# Nanobody mutations against a Corynebacterium cupin

The target is a cupin from Corynebacterium.

Target sequence: MADWTYIDGLADAHPGIEKTNYEIPRTDIKQAKPEVDLRGVTDGARVIRLAFRDGDVMPDHHAAAPILIMGQTGTVDISVEGADAPVTVTPGTGLHIGAKITHSLTALESATVTLLVLD

Starting nanobody, numbered sequentially along the chain: QVQLVESGGGLVQAGGSLRLSCAASGFTFDYVFIHWYRQAPGKEREWVAAILLSTGSTHYADSVKGRFTISRDNAKNTVYLQMNSLKPEDTAVYYCNVFILGAGKSDNDYWGQGTQVTVSA

Folding the sequences together gives this model.
């Protein structure tokens, strides 16, 4: 790899119809899941954009490696195993989650986050 | 249970072509990334290319852009790396990696045993 890597597109929104601004009721949409895209692979990290429409959910899961989730646009609640309440992530904030700790993400509005998988 | 087998390596002269295969099955998740990595003797492992199985979206390291193409055949549960215009610098063991985002309680990162590619001058 080169000594540096430029990564763009981290704030790009979900291309689908927004729940709050749609001409068709959201109940007619088959899947309320975020858009996922790989934006880069660096030494020690995979950089993934998660783009949520209002109310999109990534359900309970974990990763084999530690992760860092950083807010880019909007607001996402992250429920973490062992925590009493969800952690709210907004632009300029982030959440580190240890390996094999179960978590889920729920968008409270149209939102994007950067997921770093810390290999 | 995730199963992952690489094949298609071999010896080829510079300027030649080779197609690697990664047969990858045993997962039912929405967000599965298949990566190719390579490691030359005495060097760090290097990422080469990736494909997101749900959308077919592809990504490449700068060192291989325009020469390598990653693709999929969902009917065969197989991802291919087409390597064209091969150079001696492409000599390495090539590894297929399955990364699963949102795998629930399952492990989310799987590696193959590797397949050797040797490019002679």
């Amino acid at each position: 790899m080169a000594d540096w890597t430029y990564i763009d597109g981290l704030a790009d929104a979900h291309p689908g119809i927004e729940k709050t601004n749609y001409e068709i009721p959201r109940t007619d949409i088959k899947q309320a899941k975020p858009e996922v895209d790989l934006r880069g692979v660096t030494d020690g990290a995979r950089v993934i954009r998660l783009a949520f429409r209002d109310g999109d959910v990534m359900p309970d899961h974990h990763a084999a490696a530690p992760i860092l989730i950083m807010g880019q646009t909007g607001t996402v609640d992250i429920s973490v195993e062992g925590a009493d309440a969800p952690v709210t992530v907004t632009p300029g904030t982030g959440l580190h989650i240890g390996a094999k700790i179960t978590h889920s993400l729920t968008a409270l509005e149209s939102a994007t986050v950067t997921l770093l998988v810390l290999d | 249970q995730v199963q992952l087998v690489e094949s298609g390596g071999g010896l080829v002269q510079a300027g030649g072509s080779l197609r690697l295969s990664c047969a990858a099955s045993g997962f039912t998740f929405d967000y599965v990334f298949i990566h190719w990595y390579r490691q030359a003797p005495g060097k760090e492992r290097e990422w080469v290319a990736a494909i997101l199985l749900s959308t077919g979206s592809t990504h490449y390291a700068d060192s291989v852009k325009g020469r390598f193409t990653i693709s999929r055949d969902n009917a065969k549960n197989t991802v291919y790396l087409q390597m064209n215009s091969l150079k001696p610098e492409d000599t390495a063991v090539y590894y297929c990696n399955v990364f699963i985002l949102g795998a629930g309680k399952s492990d989310n990162d799987y590696w193959g045993q590797g397949t050797q590619v040797t490019v002679s001058a």

All structures and binding effects described here are computed, not measured.

## F99K

Phe99, in the nanobody's CDR3, packs against the target's Arg46 and Val117. Replacing it with lysine is predicted to be very damaging, and the model finds no reliable binding pose. A positive charge beside Arg46, in place of a hydrophobic ring, is a plausible cause. The starting design remains the current lead.

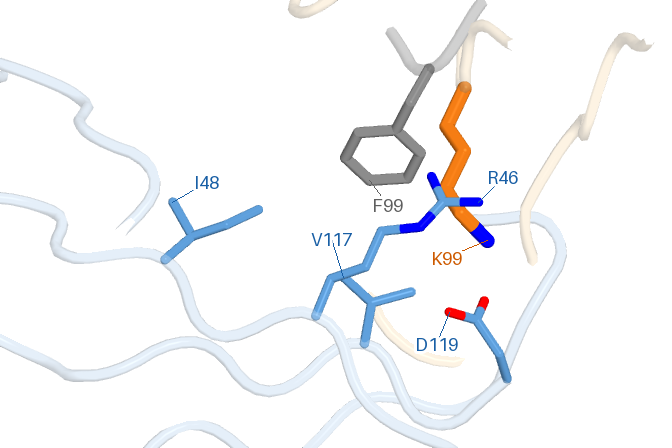
F99K near the target's Arg46, Ile48, Val117 and Asp119, with the old side chain gray, the new one orange and target residues blue. Only one of the repeated predictions is pictured each time, with dashes for its possible hydrogen bonds; the text counts only contacts that most of the models share.

## S106G

Ser106 in CDR3 only grazes the target's His62. The mutation to glycine is predicted to be harmless, with no clear gain, so the current lead stays. Gly106 is just as peripheral, which suggests the serine contributes little. Elsewhere, the binder's Glu46 meets the target's Met1, while the binder's Asp30 stops packing on the target's Lys33.

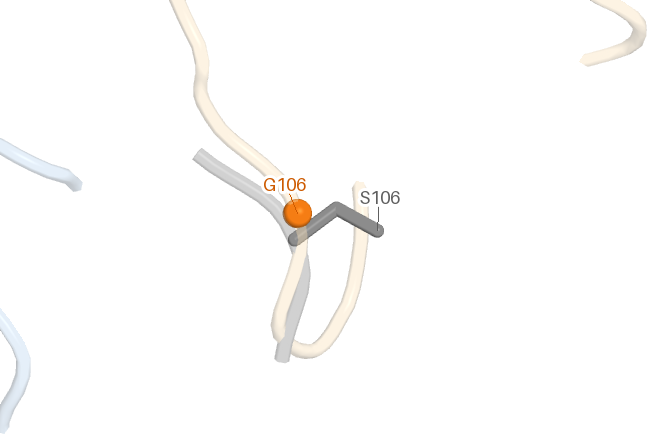
S106G, with no target residue close enough to be drawn.

## N97H and F99R

In CDR3, Asn97 lightly touches the target's Arg46, and Phe99 packs on Arg46 and Val117. With histidine and arginine in their places, the design is far less likely to bind, by the model. No dependable pose emerges. Arg99 may repel the target's arginine, as Lys99 might, though His97 could share the blame.

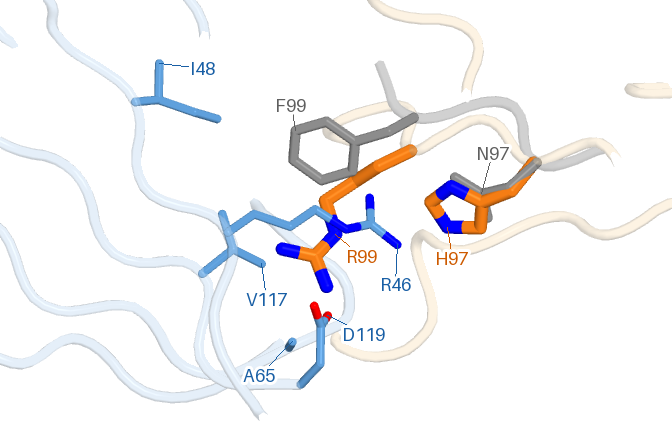
N97H and F99R near the target's Arg46, Ile48, Ala65, Val117 and Asp119.

## F99V

Valine replaces the binder's Phe99, the ring lying against the target's Arg46 and Val117. This is predicted to be very harmful, leaving the binding pose uncertain. Hydrophobicity alone is evidently not enough: valine may be too short, or its branching next to the backbone may fit poorly.

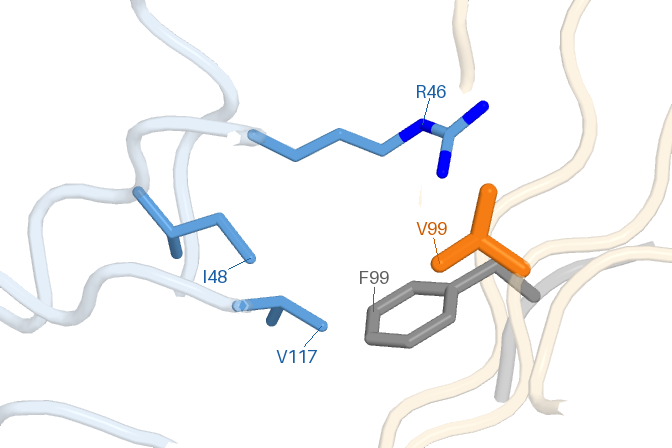
F99V beside the target's Arg46, Ile48 and Val117.

## F99I

The same binder ring, packed on the target's Arg46 and Val117, now becomes isoleucine. The mutation is predicted to be severely damaging, and again the model cannot place the nanobody with confidence. Isoleucine is larger than valine but shares its beta branch, so shape may matter here as well as size.

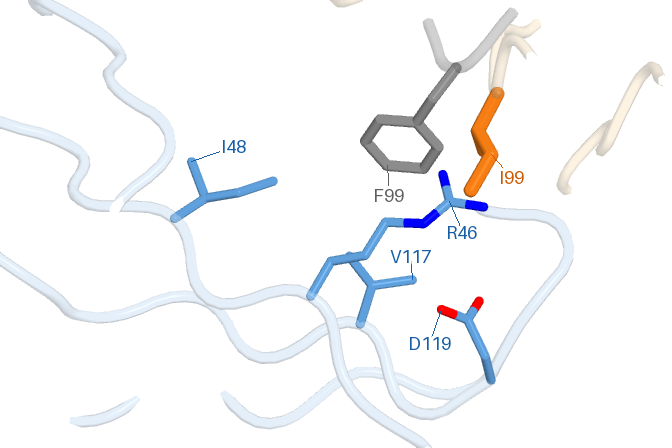
F99I near the target's Arg46, Ile48, Val117 and Asp119.

## F33Y and F99W

Phe33 in CDR1 rests on the target's Val36 and Leu38, and Phe99 in CDR3 on its Arg46 and Val117. Enlarging both, to tyrosine and tryptophan, makes the design much less likely to bind, by the model. There is no trustworthy pose to inspect. The indole could crowd its site, or the new hydroxyl could be buried without a partner; this design cannot distinguish the two.

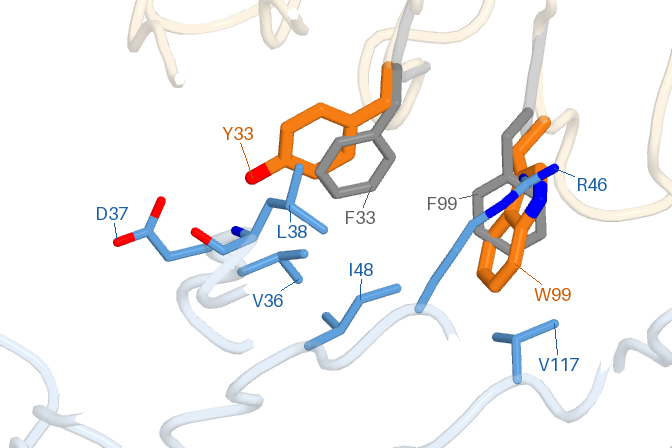
F33Y and F99W with the target's Val36, Asp37, Leu38, Arg46, Ile48 and Val117.

## H59W and G104N

His59 in CDR2 packs on the target's Leu38 and hydrogen-bonds to its backbone. Gly104 in CDR3 bonds through its own backbone to the target's His62. Tryptophan and asparagine at these positions are predicted to be tolerated, without displacing the current lead.

Trp59 keeps the Leu38 interactions and adds packing and a hydrogen bond with the target's Asp37. Asn104 keeps part of the His62 bonding, and the binder's Ala103 also bonds to that histidine. The binder's Tyr37 reaches the target's Val41, but its Phe33 loses Leu38. Gains and losses may roughly cancel.

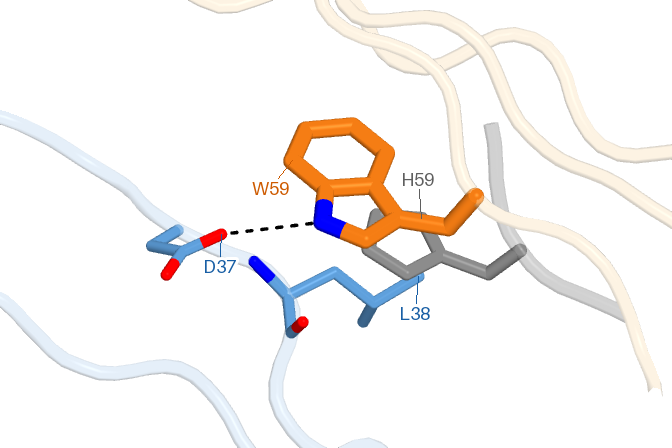
H59W beside the target's Asp37 and Leu38.

## G104T and D109Q

Gly104, whose backbone bonds to the target's His62, becomes threonine. Asp109, also in CDR3, becomes glutamine; the aspartate forms a salt bridge with the target's Arg46 but sits close to the target's negatively charged Asp119. The pair is predicted to be advantageous, and this design becomes the current lead.

Gln109 hydrogen-bonds to both Arg46 and Asp119. A neutral amide can accept from one and donate to the other, probably relieving the repulsion. The binder's His35 also gains a bond to Arg46, while Thr104 and Ala103 bond to His62 through their backbones. The binder's Asp30 loses its packing on the target's Lys33.

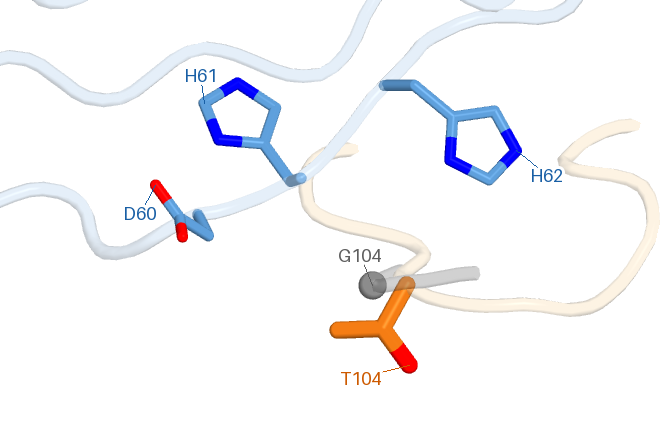
G104T beside the target's Asp60, His61 and His62.

## T104G

The current lead's Thr104 makes a backbone hydrogen bond to the target's His62. Returning it to glycine is predicted to be helpful, giving a new current lead that differs from the start only by D109Q. The glutamine therefore accounts for the progress so far.

Gly104 merely brushes the target's Asp60, His61 and His62, and the binder's Ala103 loses its bond to His62. The binder's Glu44 is no longer close to the like-charged Asp43 of the target. These contacts do not clearly explain the gain, though glycine may let the loop relax.

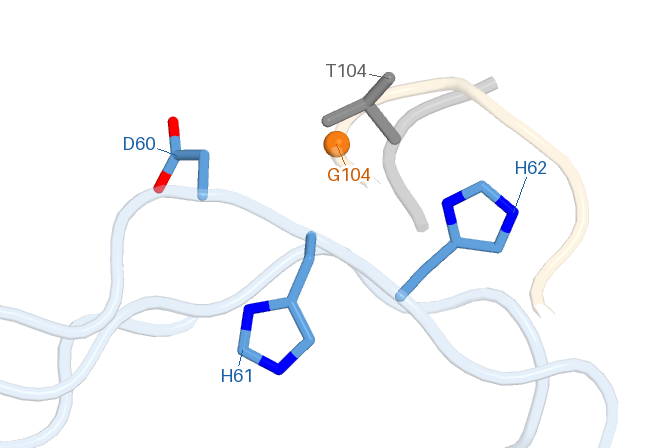
T104G beside the target's Asp60, His61 and His62.

## N97M

In the current lead, Asn97 hydrogen-bonds to the target's Arg46. Methionine here is predicted to be very harmful. Met97 makes only glancing contact with the arginine, and the binder's Gln109 loses its bond to Arg46 too. The asparagine probably helps organize a polar network that a nonpolar side chain cannot sustain.

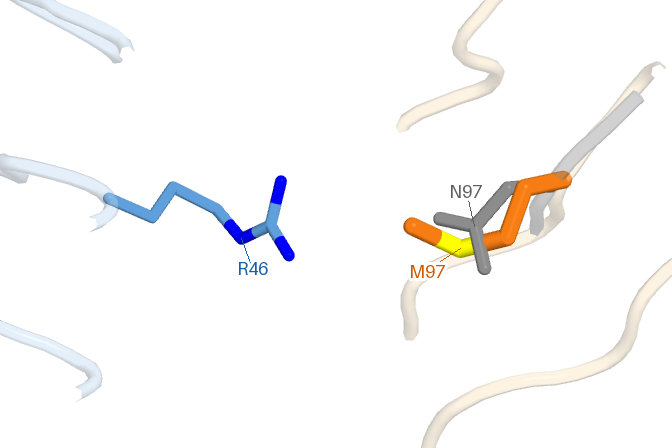
N97M beside the target's Arg46.

## Y31M and F99L

Tyr31 in CDR1 packs on the target's Lys33, Val36 and Met58 and hydrogen-bonds to the backbone of its Pro34. Phe99 now lies against the target's Arg46, Ile48 and Val117. With methionine at 31 and leucine at 99, the design is more likely to bind, by the model, and it takes over as the current lead.

Met31 retains only Val36, and Leu99 only Arg46. The binder's Leu101 trades the target's Met58 for Ile48. Simple contact gain cannot explain the result, and neither mutation is tested alone. Leucine, hydrophobic and without a beta branch, may fit where valine and isoleucine do not.

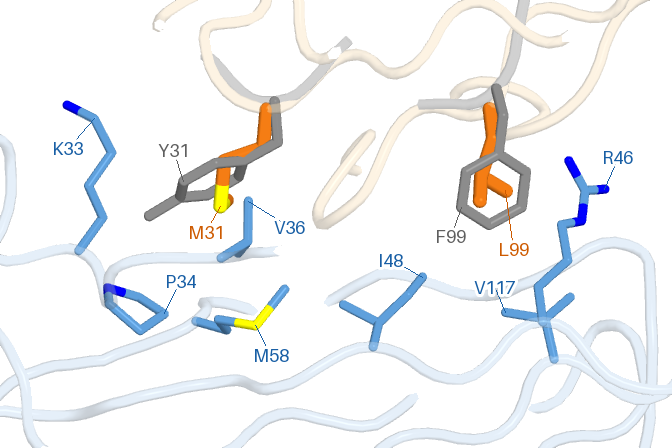
Y31M and F99L with the target's Lys33, Pro34, Val36, Arg46, Ile48, Met58 and Val117.

## L52F and G102D

Leu52 in CDR2 packs on the target's Val36, while Gly102 in CDR3 skims its Met58 and His61. Changing them to phenylalanine and aspartate is predicted to be harmless but no better, so neither is kept.

Phe52 stays on Val36, and Asp102 forms a salt bridge with the target's Lys33. The binder's Met31 shifts from Val36 to the target's Pro34 and Met58, and its Leu101 loses the target's Leu115. The lost packing may offset the new charge pair.

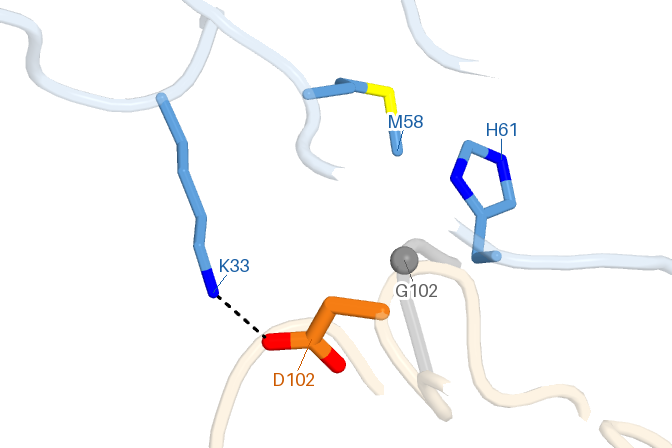
G102D near the target's Lys33, Met58 and His61.

## G102L and N108A

Gly102, in slight contact with the target's Met58 and His61, becomes leucine. Asn108 in CDR3, which packs on the target's Ala63 and hydrogen-bonds to the backbone of Ala64, becomes alanine. Together they are predicted to be highly damaging.

The nanobody adopts a different pose, with Leu102 taking over the contacts with Ala63 and Ala64 and Ala108 just grazing the target's Arg46. Losing the asparagine's anchor may let the loop move. Since position 102 accepts aspartate, a side chain there is not itself the problem, although leucine might be.

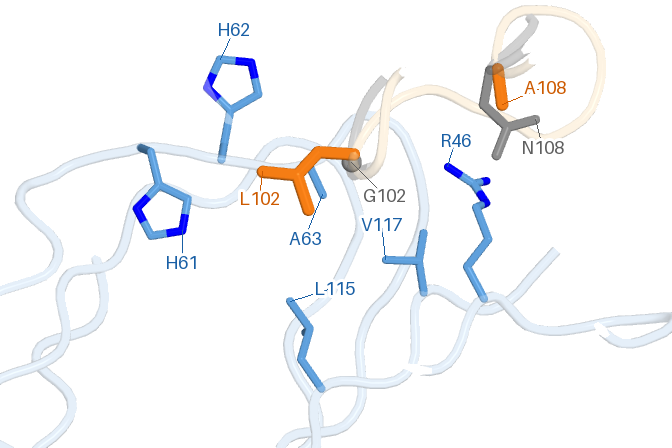
G102L and N108A with the target's Arg46, His61, His62, Ala63, Leu115 and Val117.

## G104P and S106G

The binder's Gly104 sits loosely beside the target's Asp60, His61 and His62, and its Ser106 just reaches His62. Proline and glycine at these sites leave the design far less likely to bind, by the model, with no settled pose. S106G was tolerated in the starting design, so suspicion falls on proline, which restricts the backbone and lacks an amide hydrogen.

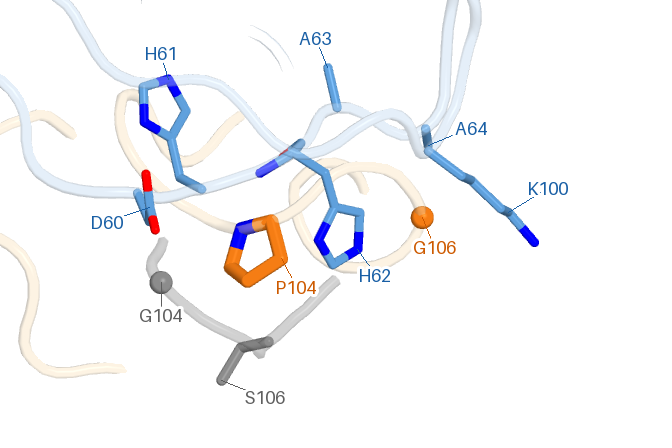
G104P and S106G near the target's Asp60, His61, His62, Ala63, Ala64 and Lys100.

## L99I and S106I

The binder's Leu99 packs on the target's Arg46, and its Ser106 has only marginal contact with the target's His62. Making both isoleucine is predicted to be very harmful, and no convincing pose results. This echoes F99I and supports a poor fit for beta branching at 99, though Ile106 may contribute.

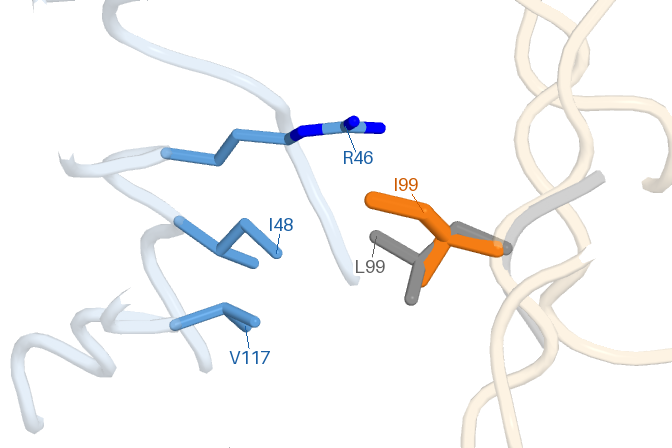
L99I beside the target's Arg46, Ile48 and Val117.

## F33L and L52I

In the current lead, Phe33 covers the target's Val36, Asp37, Leu38 and Ile48, and Leu52 rests on Val36. Leucine at 33 and isoleucine at 52 are predicted to be tolerated, and the current lead is unchanged.

Leu33 holds on to Val36 and Leu38, while Ile52 moves to Asp37. The binder's Met31 gains the target's Pro34 and Met58, and its Leu99 loses the target's Arg46. This patch seems to accept varied hydrophobic shapes.

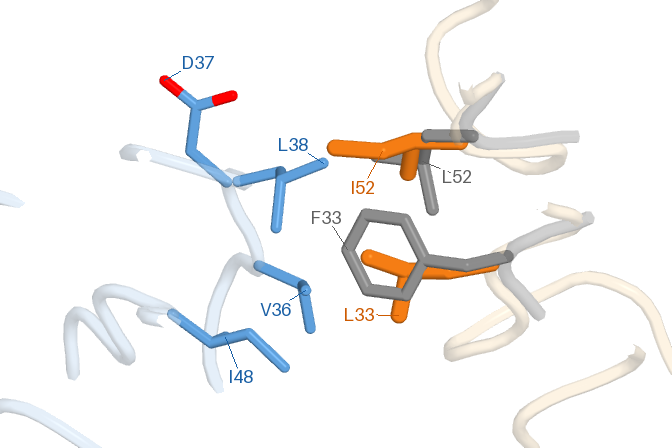
F33L and L52I with the target's Val36, Asp37, Leu38 and Ile48.

## L99F and S106G

Leu99, packed on the target's Arg46, reverts to phenylalanine, and Ser106, at the edge of the target's His62, becomes glycine. The combination is predicted to be strongly damaging.

Phe99 regains the target's Ile48 and Val117, and the binder's Met31 picks up the target's Met58. However, the binder's Leu52 and Leu101 lose the target's Val36 and Leu115, respectively. Phenylalanine served in earlier leads that had Tyr31, so the ring may disturb packing specifically in the Met31 background. A role for Gly106 cannot be excluded.

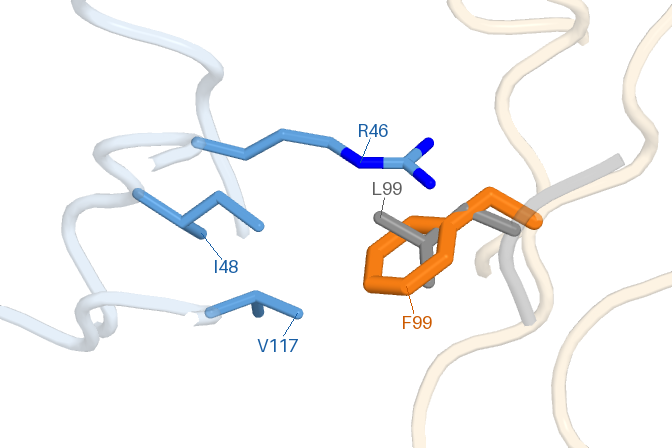
L99F beside the target's Arg46, Ile48 and Val117.

## D30K and K105L

Asp30 in CDR1 packs on the target's Lys33 and forms a salt bridge with it, while Lys105 in CDR3 hardly reaches the target's His62. Mutating them to lysine and leucine is predicted to be harmful. Lys30 has no stable target contact, and Leu105 remains peripheral. Reversing the charge opposite Lys33 is the likelier cause, though it is not isolated.

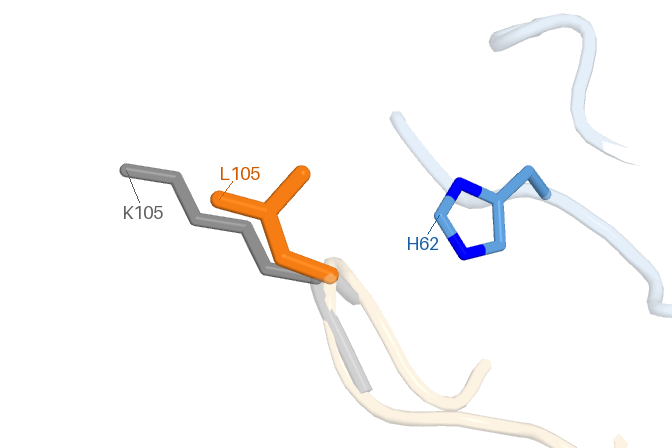
K105L beside the target's His62.

## The final design and the target's preferences

The best design overall carries Y31M, F99L and D109Q, and is far more likely to bind than the starting nanobody, by the model.

Final sequence: QVQLVESGGGLVQAGGSLRLSCAASGFTFDMVFIHWYRQAPGKEREWVAAILLSTGSTHYADSVKGRFTISRDNAKNTVYLQMNSLKPEDTAVYYCNVLILGAGKSDNQYWGQGTQVTVSA

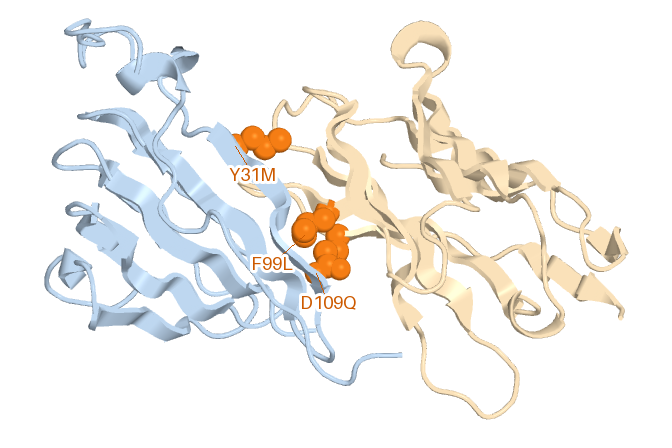
The final complex, with the target pale blue, the binder pale orange and side chains that differ from the start shown as orange spheres.

The predictions favor neutral hydrogen-bonding partners around the target's Arg46, supplied by the binder's His35, Asn97 and Gln109. With the target's Asp119 nearby, glutamine is preferred to aspartate at 109. Beside this network, binder position 99 favors leucine, at least alongside Met31.

They also favor hydrophobic cover for the target's strands. The binder's Met31, Phe33, Leu52 and Leu101 gather on Val36, with Phe33 extending to Leu38 and Ile48, and Leu101 to Ile48 and Leu115. The binder's Trp47 covers the target's Val41. At the edges, the favored design keeps Asp30 opposite the target's Lys33, His59 and Asn108 bonded to the target's backbone, and a flexible glycine at 104.

The predictions argue against positive or beta-branched side chains at binder position 99 and against methionine at 97. Less certainly, because they appear only in pairs, they disfavor tryptophan at 99, proline at 104, lysine at 30 and alanine at 108.